The target was a GNAT family acetyltransferase from Haloferacales.

Target sequence: MPALWRLTRTETARRVYDALKARGLTATQMDEYVADAAAADTDRDPPSGVEIRALDPAETRRFEGRYDAFSELRDDETAVCAFDAESGGRDGEGGENGEVADSDLVGYLFLGDPGLTYHVHPLEADVTFPGGYVRRVFVAPEARNRGVATALVSRAVAVAGERGAETVHALVARDNRPSQWTFESVSFRVACTRAYYRVGPWRRRRVKPRS

Starting minibinder sequence: MTREEILEEILDLFEEAFEKVLEKLKKDYDENGKDESGSRDFQYSSNAEMAKLFKLPDDKLEEEYQKMKKEVKEM

This is the structural model for those sequences.
């Protein structure tokens, strides 16, 4: 039955969903992951050759040509960025001037301070988090499976804690297992599930507390 | 049951079925490193079925609810 069940959910089902979504049909479930800043593993070292920096938005404008996501970084957020000098577009044998080139950027996330409000498009809702908020976690394909995402999230929790946050939050789609692995490995737990359904004029929101 | 009550019960059934699919997805990733369950396709397909259900007349909606209830029980 699993193989037959999967066959009936083929490309045709995806095309129908996309057409209905264009007409305002939405169904999504997201888990809210939470870590205590004091209890989380905040000493995770980056992979060898990778440097992680917390940058102000003004320092990231030069990345917009390479990663479109930076055009959506808010002025009230921090970019936590991973640089791999050994695999970037620069000479890794000490570099000519020691500066980090744009091509060295292999991963990032955006960190919001406690109390910021975000419009979460899959939920069609504004959400305010009582702690830090991690979004837009990305690692370039050539840098994946080296622990870079885990190191980025670990650093974000440390930065949030240094700034006085008691918790750090993230929203992860329930079908995104790789992202769930990343947050689980930094001792995040699922606090609740947020579900949103919209079919024409009919809307329903459900929040299920975790255990 | 009112139409609104039937739709809420259908959401309950969808969520129950989705939990079983998510269990399969997690197992596939943890054992094989990839998604073999097609859970993303299930969510897309079920959303289309919900739109169809919304447009049914009341008697047909009740019929589809009973059919779905039986199918989910057998998963």

Every structure and every effect on binding described here was computed, not measured.

The first mutant, Y29F in binder helix 1, left computed binding about where it was. Although the pose shifted, phenylalanine lay against target R177, P178 and W181 just as tyrosine had, suggesting that the hydroxyl added little. The starting design remained the baseline.

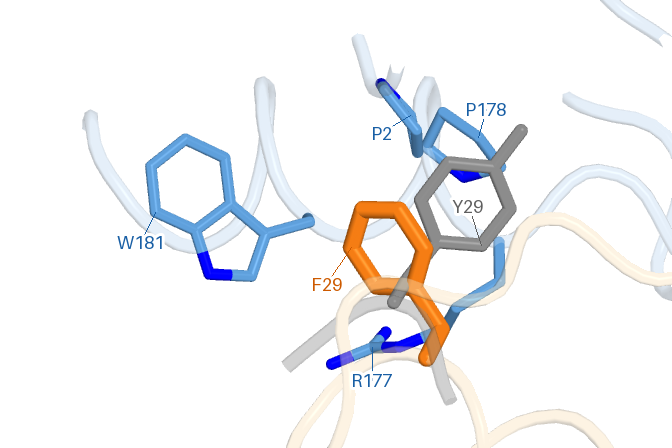
Y29F beside target R177, P178 and W181, with the old side chain gray, the new one orange and target residues blue. Each close-up shows one of several predicted models, with close polar atoms joined by dashes; the text follows the consensus of the predictions, so the two can differ.

With E8K, also in helix 1, the modelled interaction got weaker. The glutamate had formed salt bridges with target R204 and R206, plus a backbone hydrogen bond to R206. The lysine mutant could not be placed reliably and was dropped. A positive charge facing those arginines was the likely problem.

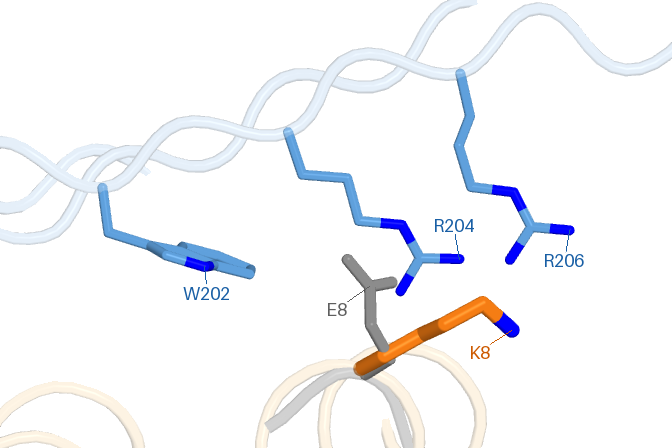
E8K with target W202, R204 and R206.

Combining E36L in a binder loop with N47M in helix 2 produced a large predicted gain. The old side chains had only grazed the target. In a shifted pose, the leucine rested on target D175 and R177, and the methionine on target A27. Binder A17, E19 and Q43 also picked up target W5, R210 and Q29, respectively. Trading underused polar groups for nonpolar packing probably helped, though neither substitution was tested alone. This became the baseline.

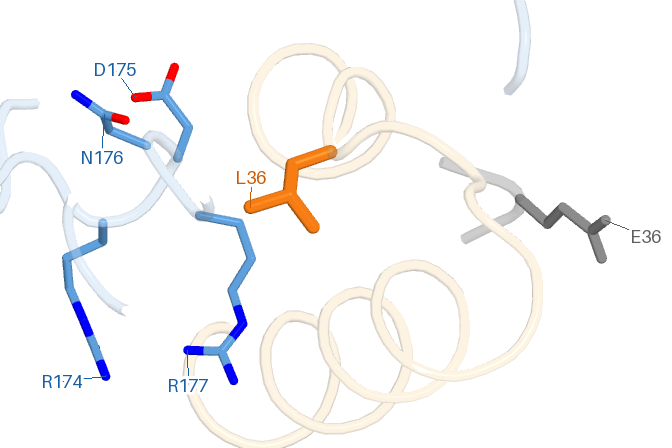
E36L near target D175 and R177, with the old binder laid onto the new pose.

L22M and Y29F, both in helix 1, made no appreciable difference to predicted binding and were not kept. Methionine took over leucine's contact with target R174, and the ring at 29 stayed against target R177, P178 and W181. Similar side chains seemed to do similar work.

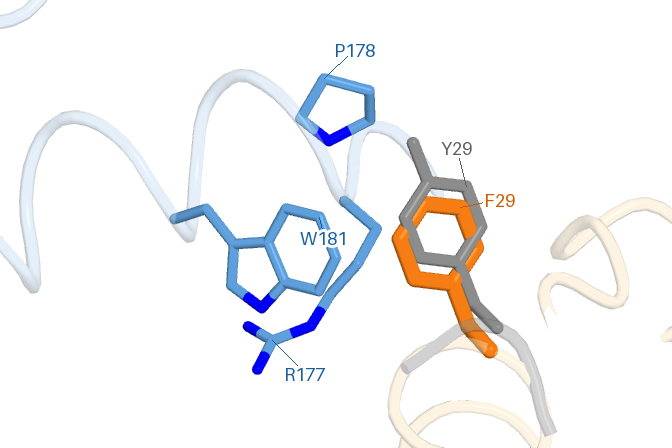
Y29F with target R177, P178 and W181.

Computed binding went up with D12G in helix 1. The aspartate's salt bridge to target R206 disappeared, and glycine hardly reached that residue. Elsewhere, binder M47 moved from target A27 to V199 and binder E71 met target P2, while binder E8 and Q43 lost hydrogen bonds. These contacts do not readily explain the gain, particularly as glycine usually destabilizes a helix. D12G joined the baseline.

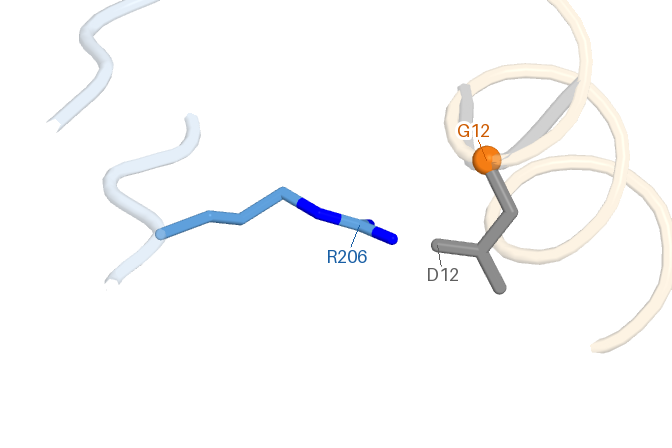
D12G beside target R206.

L11W, one position earlier, caused a large predicted loss and was discarded. Leucine had nestled among target Y197, W202, R204 and R206, where aromatic rings and arginine stems offer a nonpolar surface. Tryptophan held only Y197 and R204, and binder E4 and M50 lost their respective contacts with target R204 and W202. The indole was probably too bulky for the site.

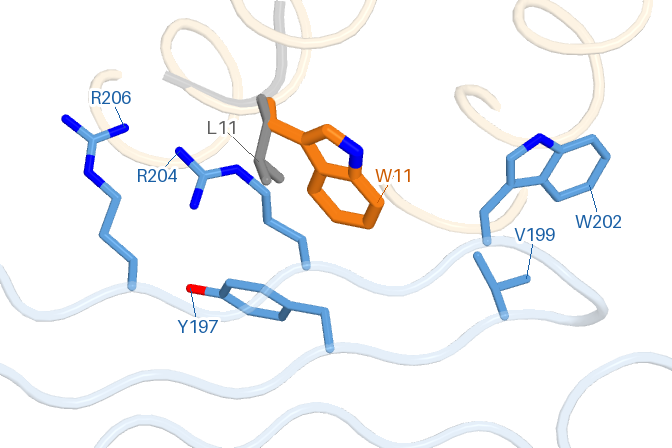
L11W among target Y197, V199, W202, R204 and R206.

After E71L in helix 3, the modelled interaction was about as strong as before. The glutamate had touched target P2, whereas leucine lay on target M1 and W5. Nonpolar contact near the target's N terminus apparently offered little, and the baseline stood.

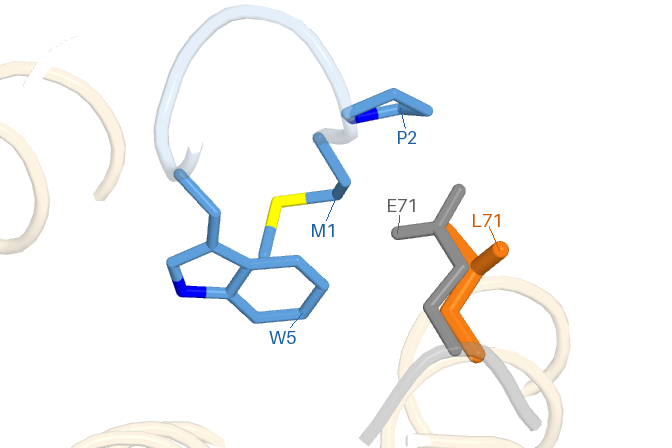
E71L near target M1, P2 and W5.

The helix 1 pair L11F and F18V was less likely to bind, by the model, and was set aside. At 11, phenylalanine gained target V199 but gave up R206. At 18, valine scarcely reached target Q29, which the original ring had covered. Extra bulk at one site, a gap at the other, or both could have been responsible.

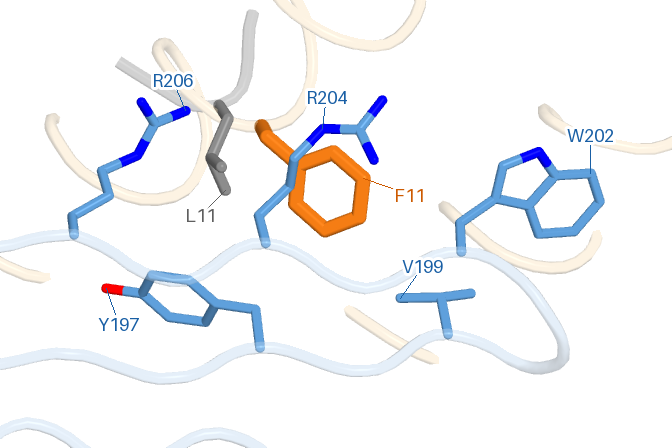
L11F with target Y197, V199, W202, R204 and R206.

Y44E in helix 2 sent computed binding down. Tyrosine had spanned target Y17, K21 and T26, but glutamate retained only Y17. A smaller, charged side chain presumably could not replace that broad packing surface, even with a target lysine nearby. The tyrosine stayed.

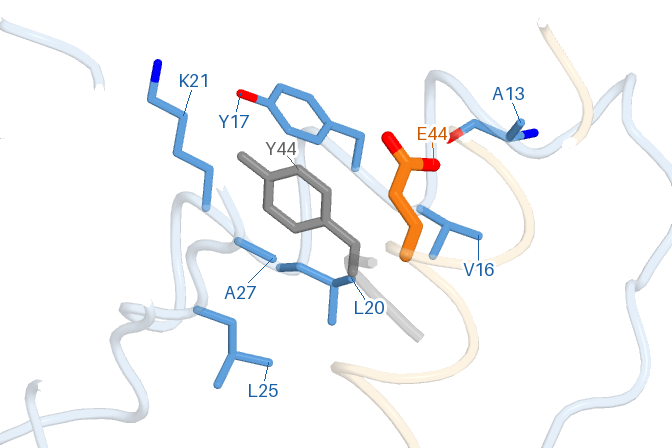
Y44E beside target Y17, L20, K21 and L25.

Pairing F18S with Y44F also weakened the modelled interaction. Serine replaced ring packing on target Q29 with hydrogen bonds to target Q29 and R174, while phenylalanine at 44 kept target Y17 but lost K21 and T26. The pose shifted, binder M47 left target Y197 and V199, and binder E19 came near the like charge of target D31. The new hydrogen bonds apparently did not make up for this, although the two substitutions' effects could not be separated. Neither was kept.

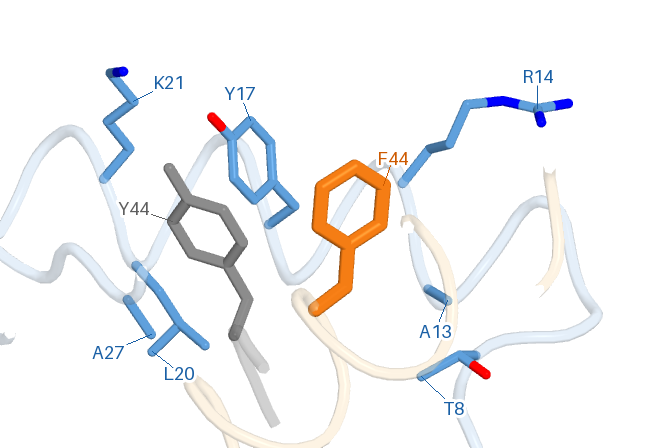
Y44F near target Y17, L20 and K21.

Y44L with M50Y, both in helix 2, brought neither a predicted gain nor a loss. Leucine held target Y17 and T26 while releasing K21. Tyrosine at 50 kept methionine's contact with target W202 but not V199, which binder A51 now touched. Position 44 may therefore manage without a ring if a nonpolar side chain still reaches target T26. The baseline was unchanged.

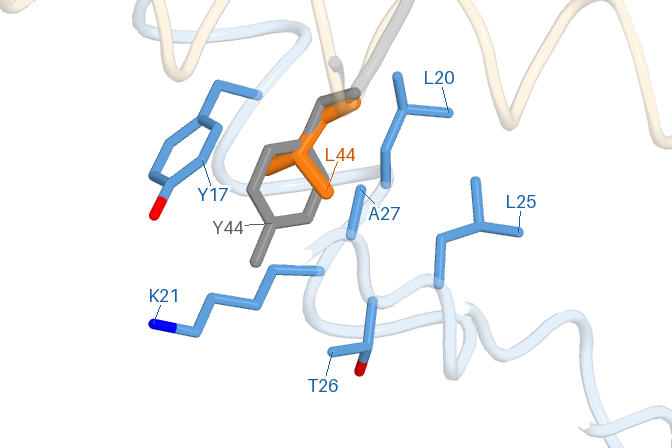
Y44L with target Y17, K21 and T26.

Computed binding fell sharply when L36D was combined with M50F. Aspartate in the loop made no lasting contact where leucine had leaned on target D175 and R177. Phenylalanine at 50, like methionine, still lay on target V199 and W202. That points to the loop, where a carboxylate might be repelled by target D175, but no mutant isolated it. Both were dropped.

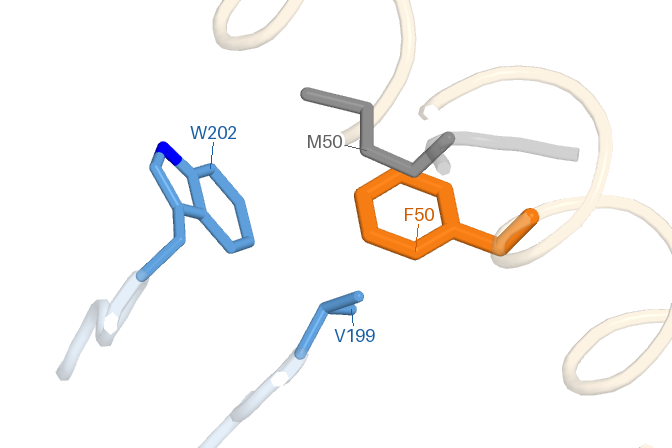
M50F beside target V199 and W202.

E19D in helix 1 together with S39F in helix 2 made the modelled interaction stronger. Glutamate had paired with target R174, and the shorter aspartate formed salt bridges with target R174, K208 and R210. Phenylalanine settled against target D175, which serine had only brushed. Binder F18 also reached target Y197, and binder Q43 regained its hydrogen bond to target Q29. Better charge placement, added packing or both may have contributed, and the pair entered the baseline.

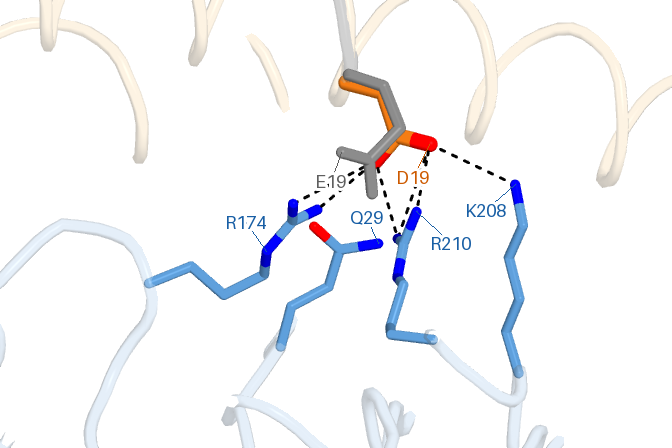
E19D among target Q29, R174, K208 and R210.

F14Y in helix 1 was about as likely to bind as this baseline, by the model. The phenylalanine had no consistent partner in this pose, and tyrosine reached target M1. Contact with the target's N terminus again seemed to count for little, and the substitution was not retained.

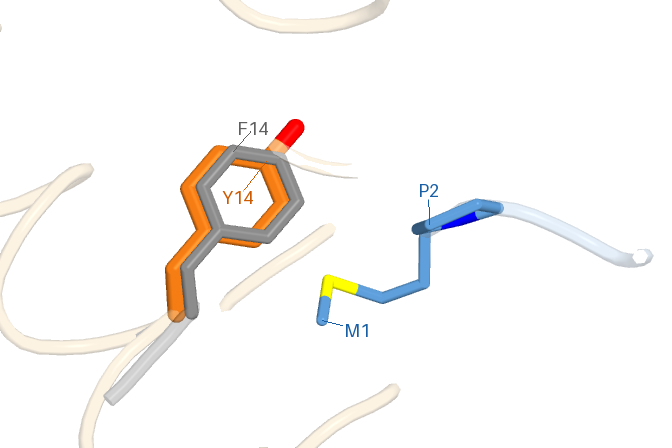
F14Y near target M1 and P2.

Predicted binding held level with E49D in helix 2. Glutamate had skimmed target M1, and aspartate skimmed target M1 and L4. Shortening a peripheral side chain without changing its charge probably disturbed little. The baseline kept its glutamate.

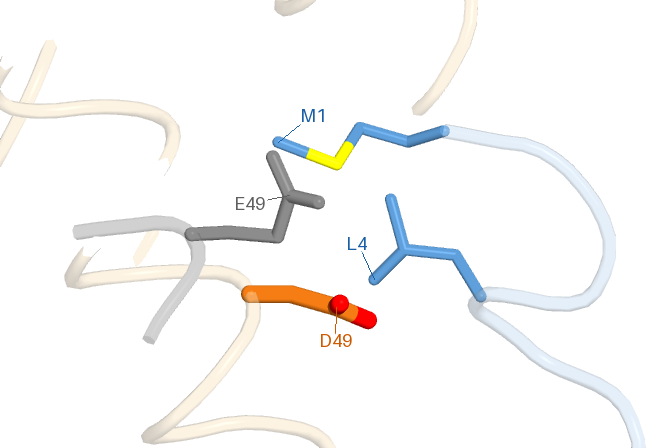
E49D with target M1 and L4.

Introducing L22Y and L25Y into helix 1 left the modelled interaction much the same. Tyrosine at 22 preserved leucine's packing on target R174 and added a hydrogen bond to target Q180. Position 25 went from no stable contact to a glancing one with target T8. The new hydrogen bond may simply have replaced one with water. Neither substitution was carried forward.

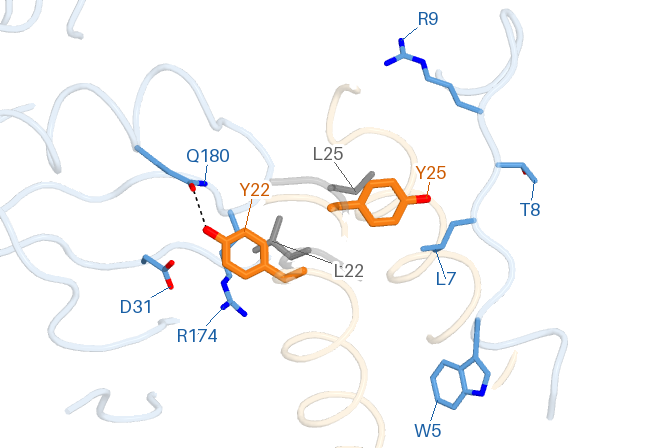
L22Y and L25Y near target T8, R174 and Q180.

L11F with D30N, again in helix 1, gave a predicted loss and was rejected. This time phenylalanine kept all of leucine's partners, although binder M50 came off target W202. Asparagine gave up the aspartate's salt bridge to target R177 and stayed only loosely near it. The missing charge is a plausible cause, but so is crowding at 11, since every mutant with an aromatic there fared worse.

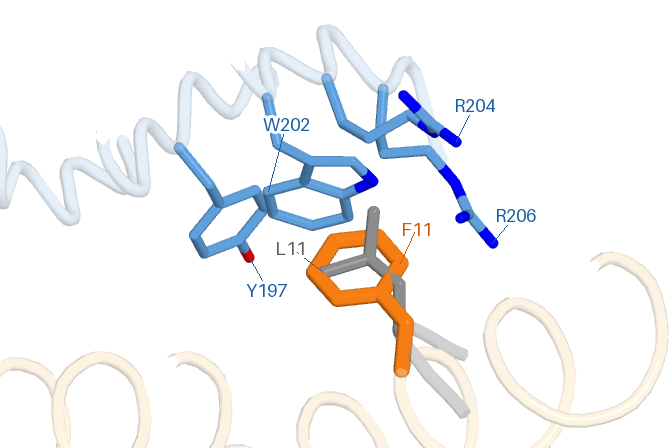
L11F among target Y197, W202, R204 and R206.

With L22I in helix 1 and Q43T in helix 2, computed binding hardly moved, so the baseline stood. Isoleucine lay on target R174 as leucine had. Threonine lost glutamine's hydrogen bond to target Q29 and most of its contact with target A27, suggesting that these were dispensable.

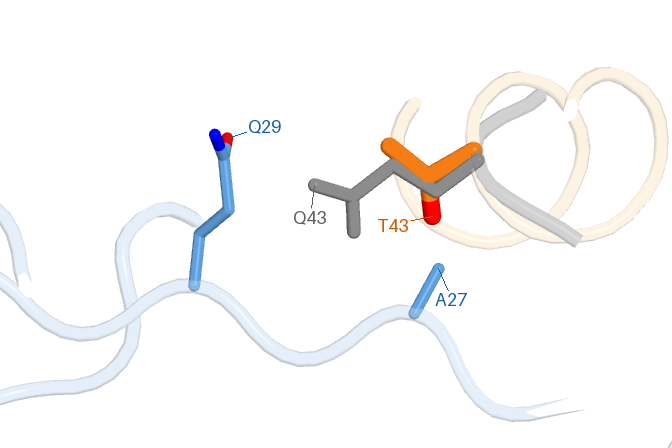
Q43T beside target A27 and Q29.

The best design of the series carried D12G, E19D, E36L, S39F and N47M. Its interface was confidently modelled, and its predicted binding was far stronger than that of the start.

Its sequence: MTREEILEEILGLFEEAFDKVLEKLKKDYDENGKDLSGFRDFQYSSMAEMAKLFKLPDDKLEEEYQKMKKEVKEM

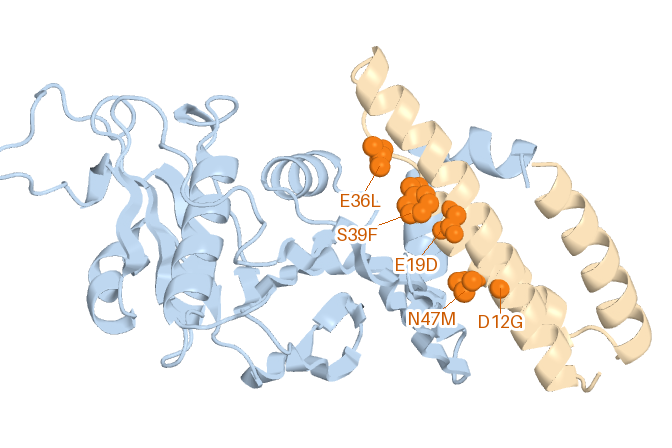
The whole final complex, with the target pale blue, the binder pale orange and side chains that differ from the start as orange spheres.

Overall, the predictions favored acidic side chains on helix 1 facing the target's basic residues: binder E8 and E15 toward the target's R204 and R206 patch, binder D19 toward target R174, K208 and R210, and possibly binder D30 toward target R177. Not every salt bridge was worth keeping, since glycine outranked aspartate at binder position 12.

They also favored well-fitted nonpolar packing. That meant leucine at binder position 11 against target Y197 and W202, leucine at 36 and phenylalanine at 39 over target D175, methionine at 47 on target Y197 and V199, and tyrosine or perhaps leucine at 44 across target Y17 and T26. A ring at 18 against target Q29 probably helped too, though the evidence at binder positions 18, 19, 30, 36, 39 and 47 came only from paired substitutions. Binder positions 14, 22, 25, 29, 43, 49 and 71 tolerated what was tried. The changes to avoid, by the model, were a positive charge at 8, aromatic bulk at 11, a carboxylate at 44 and probably at 36, and possibly a small side chain at 18.